Side-chain swaps in a minibinder against a DUF192 protein

The site on this target, a DUF192 domain-containing protein from Actinomycetota, is made mostly of loops, with nonpolar side chains lying close to acidic ones. A helical binder has to fit this irregular, chemically mixed surface from a fairly rigid frame. All structures and effects on binding described here are a prediction model's plausible guesses, not measurements.

Target sequence: MSLRSTQIAVAAAAALVAACGAASTDDRSVNTPPGPVGFPRQVLLVSSQDAEASGSLPLERCVWVASTAEQRRQGLMNVDSMGGADGMVFVQDQPTSGAFWMKDTFLPLSIAFFGGDGLFIDAVDMAPCMSESDSDCLRYPTPSNYLLALEVHQGELQRFGVGEGSAVALNDRSCSASTIE

Starting binder, 69 residues: ETLEERAKKLKRKVEILLKNAERAMENLENTSDDGRRETYREQIIYVLDQAEKLFRKYLEVLEEIEEEQ

The predicted pose of the binder on its target:
Amino acid sequence: MSLRSTQIAVAAAAALVAACGAASTDDRSVNTPPGPVGFPRQVLLVSSQDAEASGSLPLERCVWVASTAEQRRQGLMNVDSMGGADGMVFVQDQPTSGAFWMKDTFLPLSIAFFGGDGLFIDAVDMAPCMSESDSDCLRYPTPSNYLLALEVHQGELQRFGVGEGSAVALNDRSCSASTIE
Amino acid sequence: ETLEERAKKLKRKVEILLKNAERAMENLENTSDDGRRETYREQIIYVLDQAEKLFRKYLEVLEEIEEEQ
Repeated sequence: MSLRSTQIAVAAAAALVAACGAASTDDRSVNTPPGPVGFPRQVLLVSSQDAEASGSLPLERCVWVASTAEQRRQGLMNVDSMGGADGMVFVQDQPTSGAFWMKDTFLPLSIAFFGGDGLFIDAVDMAPCMSESDSDCLRYPTPSNYLLALEVHQGELQRFGVGEGSAVALNDRSCSASTIE
Repeated sequence: ETLEERAKKLKRKVEILLKNAERAMENLENTSDDGRRETYREQIIYVLDQAEKLFRKYLEVLEEIEEEQ
């Protein structure tokens, strides 16, 4: 409860920029499903605890990357689909704490948190928030030491390869298509 | 933003929220884990409350459109 009285820390899934009346004029009436705009796509390597023990290669997933403050604020706000990627990763420069929220986020999401060592910390399901009042949106506290957060369609973390004992590493290679569809 | 555009956006938001609630109700029926069941119950109530508020606004906008005709 104490964390929701302050919106000083910008939660990546929803951005204060949208709350400040950023123009919602991105109405591209195209036949293809719109995805997030303004993010690079990169390979995320995903391994389970079992894969480490068995020597199996990590899975390769294609993710949007939010690494700047502006990108983290925007996140998946006002998008109808994941587009050509399996999810979105939010990258911090240093371990941080705070909260995520789903302001103006239409997609039901699951979020998973990873530390600076790339190891899974925790996960939670997040519901859409489309209220005109920011105070109506739930705040989802982050673990105190996370460095990377991954958002996927709600309920898809297991299919993505993420859970207890899993690890991730963001790779420099770009990608262009979803691997899970 | 025209009244018609506002009505369309409100209707779409309500439809998304109702679909999310339906999915969460299916998940609630299909899980026995107490923690997950509690999460689904809370999320169902949370999205239905939003849907009610937005639907009331949608009806207000429809009434305004009718008054202009």

On the binder's first helix, R6 forms a salt bridge with target E132, and R12 with target D80. R12 and I16 rest against target F106, K13 and L17 against target M130, and N20 against target P108 and P128. On the second helix, Q43, Y46 and Q50 hydrogen bond to the target's backbone, while K53 pairs with target D136. Each mutant is made from and compared with the working design, the best binder up to that point, which at first is the starting sequence.

Bearing a swap of Q to A at position 50, the binder is predicted to bind far less strongly. Q50 hydrogen bonds to the backbone of target P128 and M130 and lies against C129 between them. Alanine has neither the reach nor the amide to do this, which probably explains why the mutant cannot be placed reliably on the target.

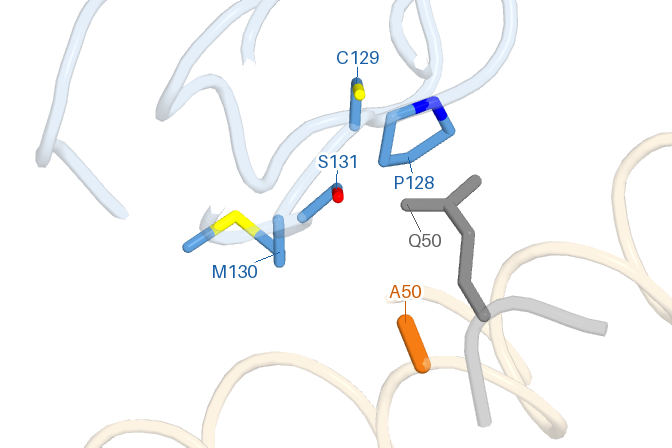
Q to A at position 50 is shown near target P128, C129, M130 and S131, with the old side chain gray, the new one orange and target residues blue. These views use one predicted model apiece and draw its polar contacts as dashes; the description keeps to bonds found in a majority of the models.

With K to Y at position 13, N to I at 20 and Q to F at 50, predicted binding strength seems far lower than for the working design. The old residues meet target P108 and the stretch from P128 to M130, while the new ones have no dependable modelled contacts. Losing the Q50 amide could be enough, so little follows about the other swaps.

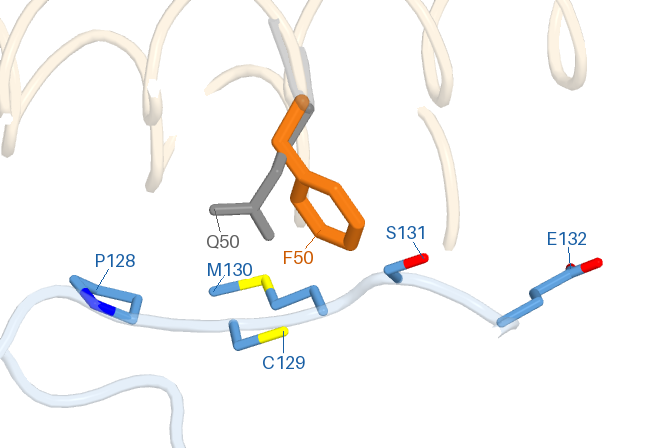
Q to F at position 50 is laid onto the earlier pose beside target P128, C129, M130, S131 and E132.

The mutant with K to A at position 9, Q to H at 43 and Y to R at 46 is classed as sharply reducing predicted affinity. K9 has no lasting partner, but Q43 bonds to the backbone of target D125, Y46 bonds to that of target L138, and both touch target A127. No clear bound arrangement emerges, and the second-helix swaps are the likelier causes.

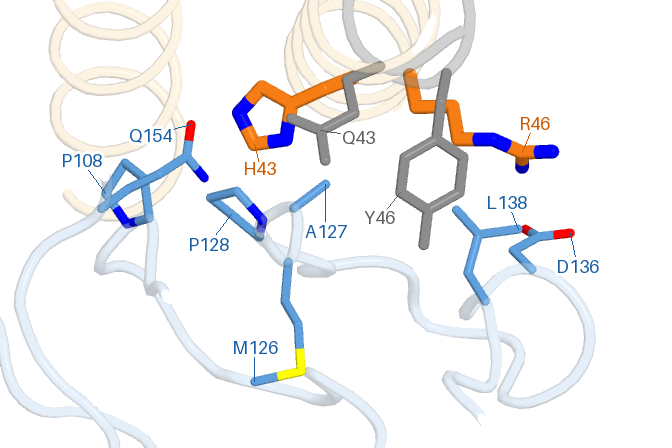
Q to H at position 43 and Y to R at 46 appear with nearby target residues including A127, D136, L138 and Q154.

For R to K at position 12 with Q to F at 43, computed binding is much lower, and the binder's placement is uncertain. Lysine keeps the charge that pairs with target D80, though with less reach. Phenylalanine cannot reproduce the hydrogen bond from Q43 to target D125 and adds bulk near target A127. Either swap may contribute.

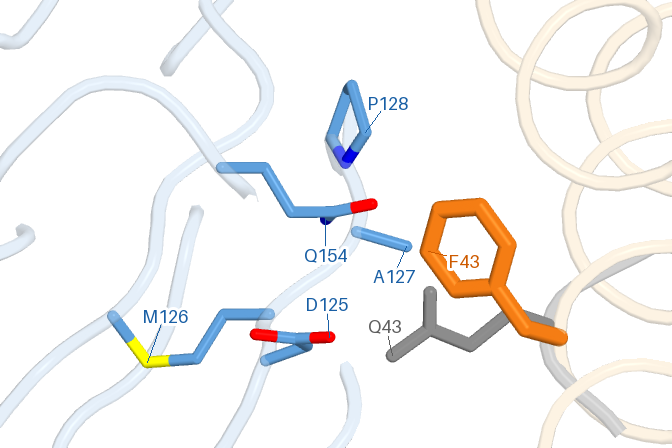
Q to F at position 43 is laid onto the earlier pose beside target D125, M126, A127, P128 and Q154.

Per the model, binding after L to F at position 54 moves steeply downward. L54 only grazes target M130, yet the mutant finds no convincing fit. So light a contact does not explain the loss, although a rigid ring might crowd the target loop or disturb the binder's own helices.

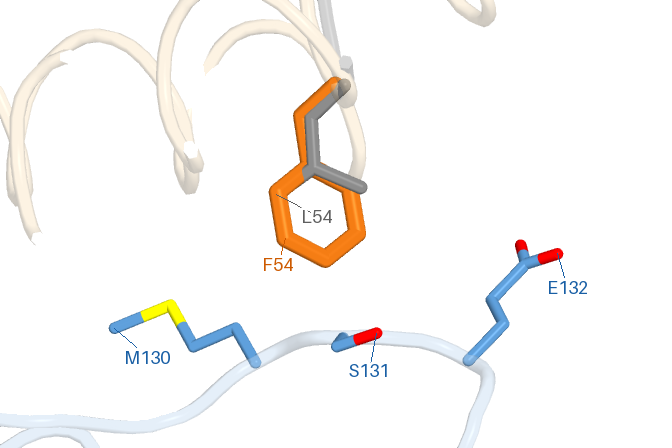
L to F at position 54 is laid onto the earlier pose beside target M130, S131 and E132.

Carrying K to I at position 13, L to F at 17 and K to D at 57, the binder is expected to bind far more weakly. K13 and L17 both lean on target M130, and K57 brushes target E132. The new contacts are unresolved, but reshaping the surface around the methionine and putting an acid near the glutamate could both be costly.

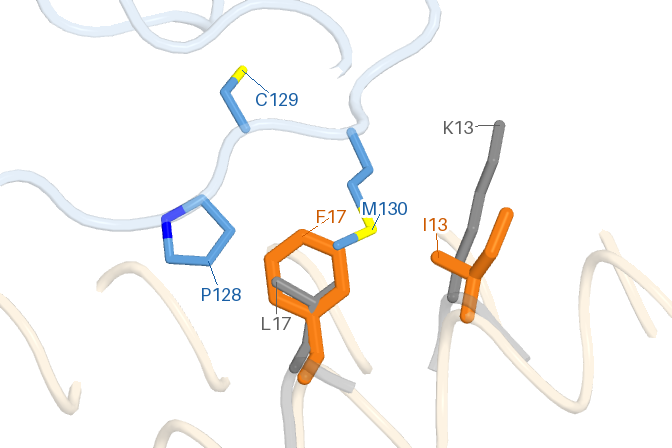
L to F at position 17 and K to I at 13 are laid onto the earlier pose beside target P128, C129 and M130.

Modelled binding strength for Y to W at position 46 seems far below that of the working design. Y46 sets its ring against target A127 and L138 and hydrogen bonds to the latter's backbone. Tryptophan, which yields no trustworthy complex, is larger and lacks the hydroxyl, suggesting that an aromatic ring alone is not enough here.

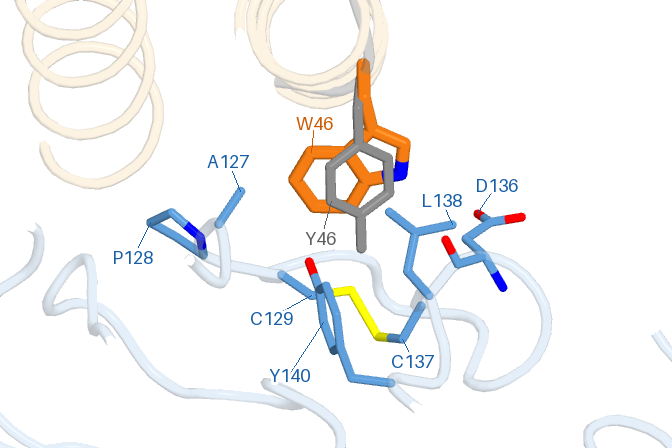
Y to W at position 46 is laid onto the earlier pose among target residues including A127, C129, D136, L138 and Y140.

Swapping Q to M at position 43 and Y to M at 46 is predicted to be strongly affinity-reducing. Methionine could in principle cover target A127 and L138, but it is a poor replacement for side chains that hydrogen bond to the target's backbone. The lack of a settled pose is consistent with a need for those polar groups, without showing which matters more.

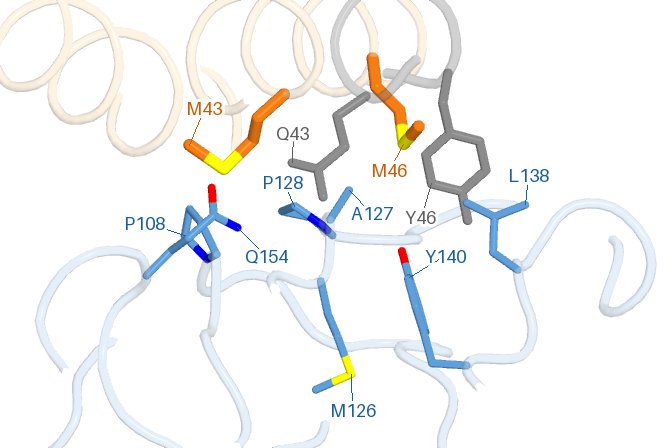
Y to M at position 46 and Q to M at 43 appear with target residues including M126, A127, L138 and Y140.

For N to Y at position 20 with R to E at 56, predicted binding is much higher, and this mutant becomes the working design. Y20 keeps the asparagine's contacts with target P108 and P128, extends to target A127 and Q154, and hydrogen bonds to that glutamine. The binder shifts, drawing R12 and I16 off target F106 and Q50 off target C129. Wider coverage by the ring is a plausible cause. Position 56 has no regular partner before or after, but its charge reversal cannot be excluded.

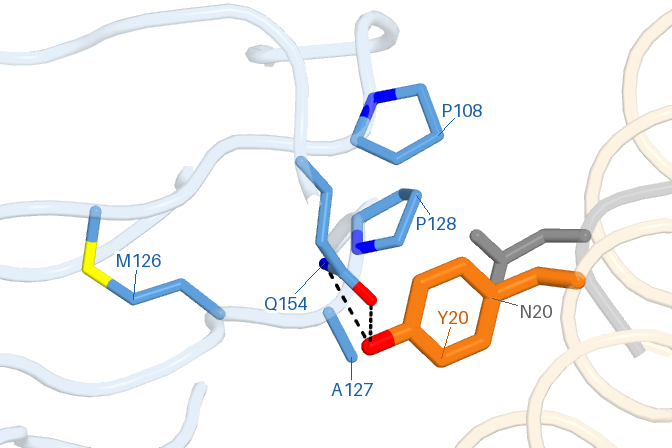
N to Y at position 20 appears with target P108, M126, A127, P128 and Q154.

According to the model, binding after A to F at position 24 moves upward, and the swap is carried forward. Alanine makes no sustained contact, whereas phenylalanine reaches target P108, and aromatic faces generally pair well with proline rings. In the adjusted pose, Y46 gains a bond to the backbone of target D136, Q50 again touches target C129, and R6 pairs with target E132. Y20 gives up target A127, P128 and Q154, so those contacts appear dispensable for it.

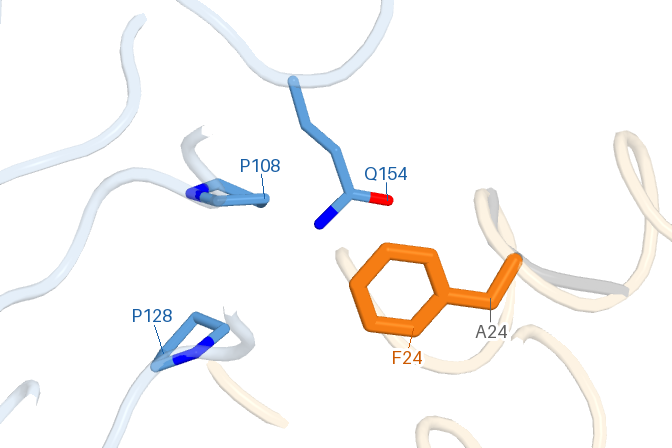
A to F at position 24 appears with target P108, P128 and Q154, the old binder laid onto the new pose.

Bearing Y to F at position 20, Y to L at 46 and Q to M at 50, the binder is predicted to bind far less strongly. In the working design, Y20 touches target P108, Y46 bonds to the backbone of target D136 and L138, and Q50 to that of target P128, M130 and S131. The replacements offer mainly nonpolar surface, and the loss of those bonds is the likeliest reason that no reliable complex forms.

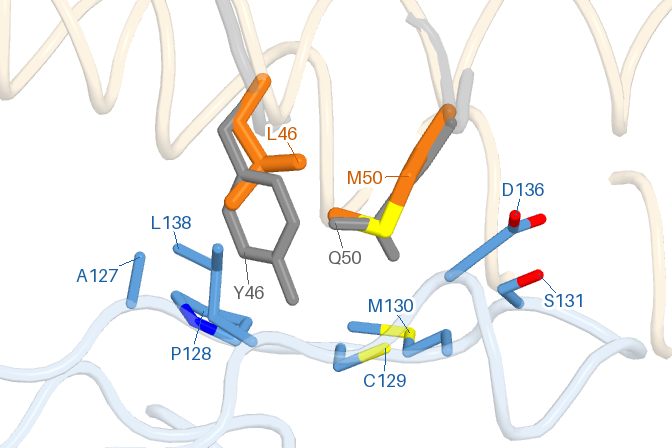
Y to L at position 46 and Q to M at 50 are laid onto the earlier pose beside target A127 through S131, D136 and L138.

With L to F at position 10 and L to V at 17, computed binding strength seems far lower. F10 sits more fully against target E132 than leucine does, and V17 still meets target M130. The binder moves, however: K13 gains a salt bridge to target E132 and Y20 touches target P128, while R6 and L54 lose target E132 and Q50 loses its bond to target S131. The new contacts apparently fail to repay those displaced.

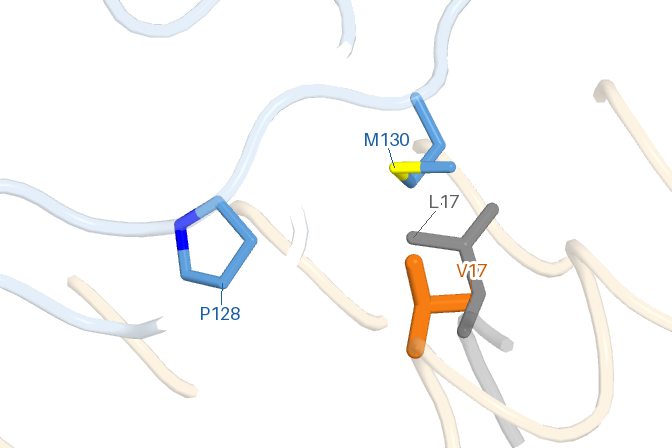
L to V at position 17 appears with target P128 and M130.

The mutant with E to K at position 64 is classed as about neutral for predicted affinity, and the working design stays as it is. The pose shifts, but neither side chain holds a contact with the target. Positive charge away from the interface seems to offer little, despite the acidic residues in the site.

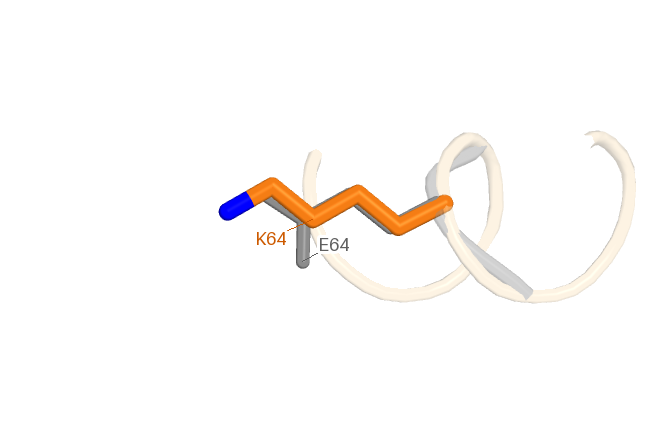
E to K at position 64 is shown with the old binder laid onto the new pose and no target residue near enough to draw.

For Y to I at position 20, E to S at 22 and F to L at 24, expected binding is much lower. I20 touches target P128 as well as P108, but L24 leaves target P108 and only skims target Q154. Position 22 stays out of contact. As the binder resettles, Q43 gains a hydrogen bond to target Q154 and K53 loses its salt bridge to target D136. Removing both rings near the prolines may be the main cost.

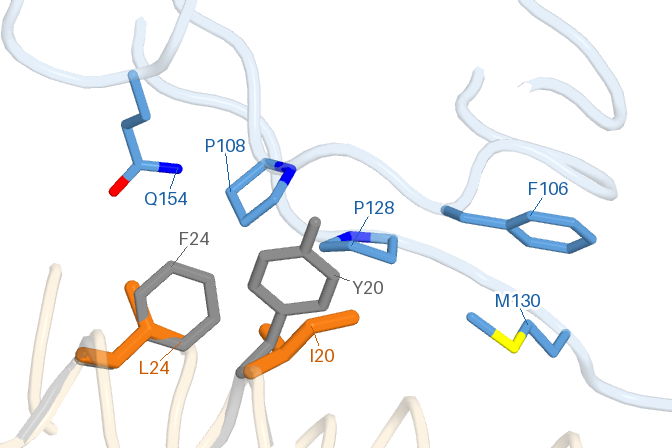
Y to I at position 20 and F to L at 24 appear with target F106, P108, P128, M130 and Q154, the old binder laid onto the new pose.

Per the model, binding after Y to R at position 46 drops far below that of the working design. Arginine still lies against target L138, but loses the tyrosine's contacts with target A127 and C129 and its backbone bonds to target D136 and L138. The shifted binder also loses the contact of L54 with target E132, though Q43 bonds to target Q154. A flexible, charged donor apparently cannot replace a ring that holds its hydroxyl in place.

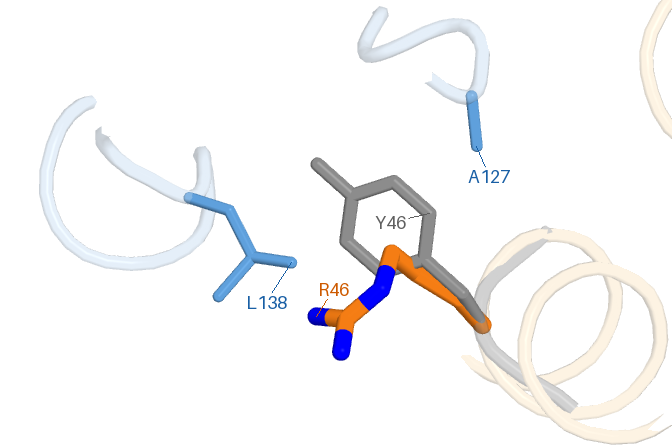
Y to R at position 46 appears with target A127 and L138, the old binder laid onto the new pose.

Carrying K to Y at position 13 and Y to I at 20, the binder is predicted to bind far more weakly and has no well-defined placement. K13 normally lies along target M130, and Y20 against target P108. A ring may fit poorly beside the methionine, or a beta-branched residue may suit helical position 20 badly, but the effects cannot be separated.

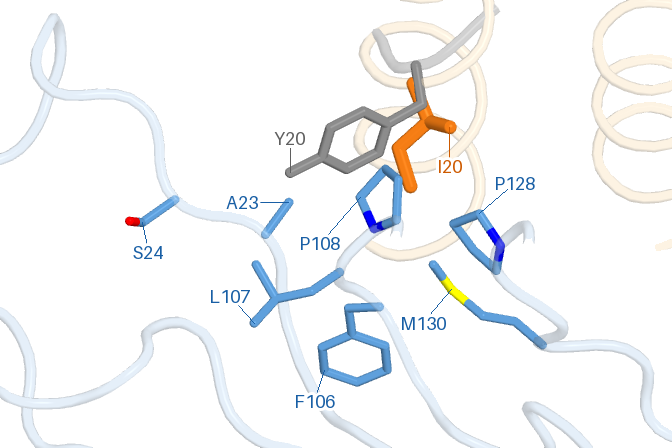
Y to I at position 20 is laid onto the earlier pose among target residues including F106, L107, P108, P128 and M130.

With R to F at position 12, Y to A at 20 and R to E at 36, predicted binding strength seems higher, and all three swaps enter the working design. Position 12 trades its salt bridge to target D80 for contact with the ring of target F106. A20 touches target P128 where tyrosine touches target P108, and the shifted pose lets Q43 bond to target Q154. Position 36 has no stable partner either way. Aromatic packing at 12 may supply the gain, and F24 may make a large residue at 20 unnecessary, but no swap is isolated.

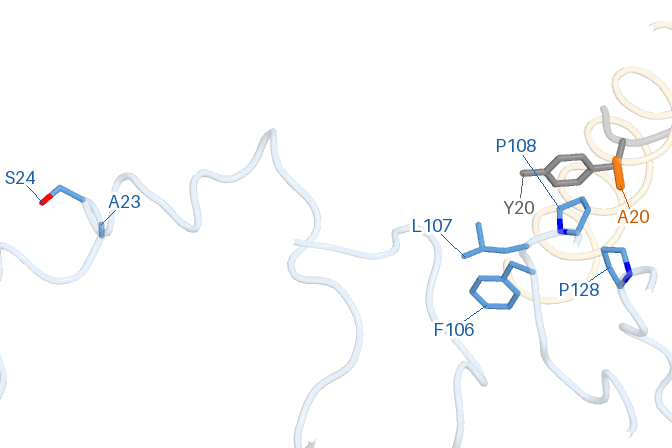
Y to A at position 20 appears with the target's A23, S24, F106, L107, P108 and P128.

The mutant with L to F at position 17 and A to V at 20 is classed as greatly reducing predicted affinity. L17 and A20 sit against target M130 and P128 respectively, and both replacements add bulk. Crowding of that loop is a reasonable inference, though the modelled complex is too uncertain to show it.

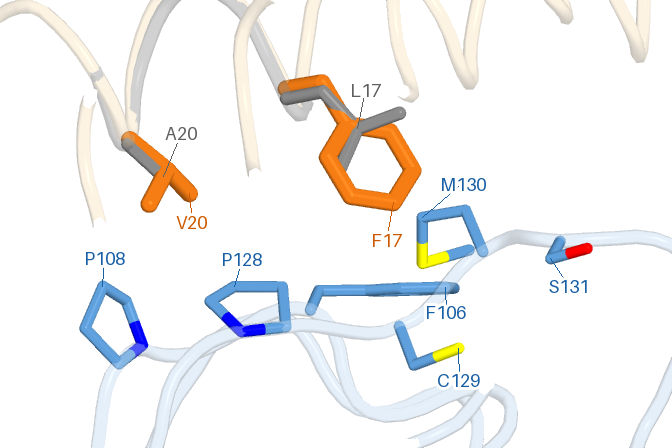
A to V at position 20 and L to F at 17 are laid onto the earlier pose beside target F106, P108 and P128 through S131.

The best design overall carries R to F at position 12, N to A at 20, A to F at 24, and R to E at both 36 and 56. It is predicted to bind far better than the start, and its interface is modelled with confidence.

Final sequence: ETLEERAKKLKFKVEILLKAAERFMENLENTSDDGERETYREQIIYVLDQAEKLFEKYLEVLEEIEEEQ

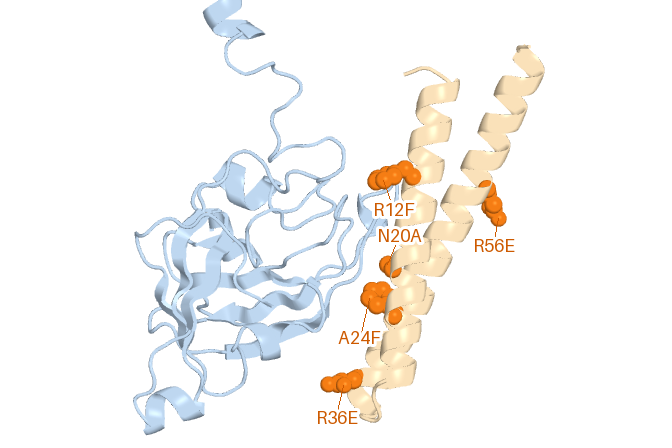
The whole final complex is shown with the target pale blue, the binder pale orange and side chains that differ from the start as orange spheres.

The predictions favor a binder whose second helix hydrogen bonds to the target's loop backbone. That means glutamine at 50 for target P128, M130 and S131, and tyrosine at 46 for target D136 and L138, with its ring against target A127. Single swaps support both choices, as well as leucine over phenylalanine at 54. Glutamine at 43, which bonds to target Q154, also looks worth keeping, though it is changed only alongside other residues.

Around these bonds, the predictions favor closely fitted nonpolar contact. Phenylalanine at 24 covers target P108, A127 and P128 and is the only gain traced to a single swap. With it present, the favored combination has phenylalanine at 12 on target F106 and alanine at 20 against target P128. Binder K13, I16, L17 and L54 surround target M130, while R6 and K57 supply positive charge for target E132.

The predictions argue most clearly against replacing Y46 or Q50, or putting a phenylalanine at 54. Rings at 13 or 17 and beta-branched residues at 20 also call for caution, since they appear only in mutants with much weaker predicted binding, although always together with other swaps.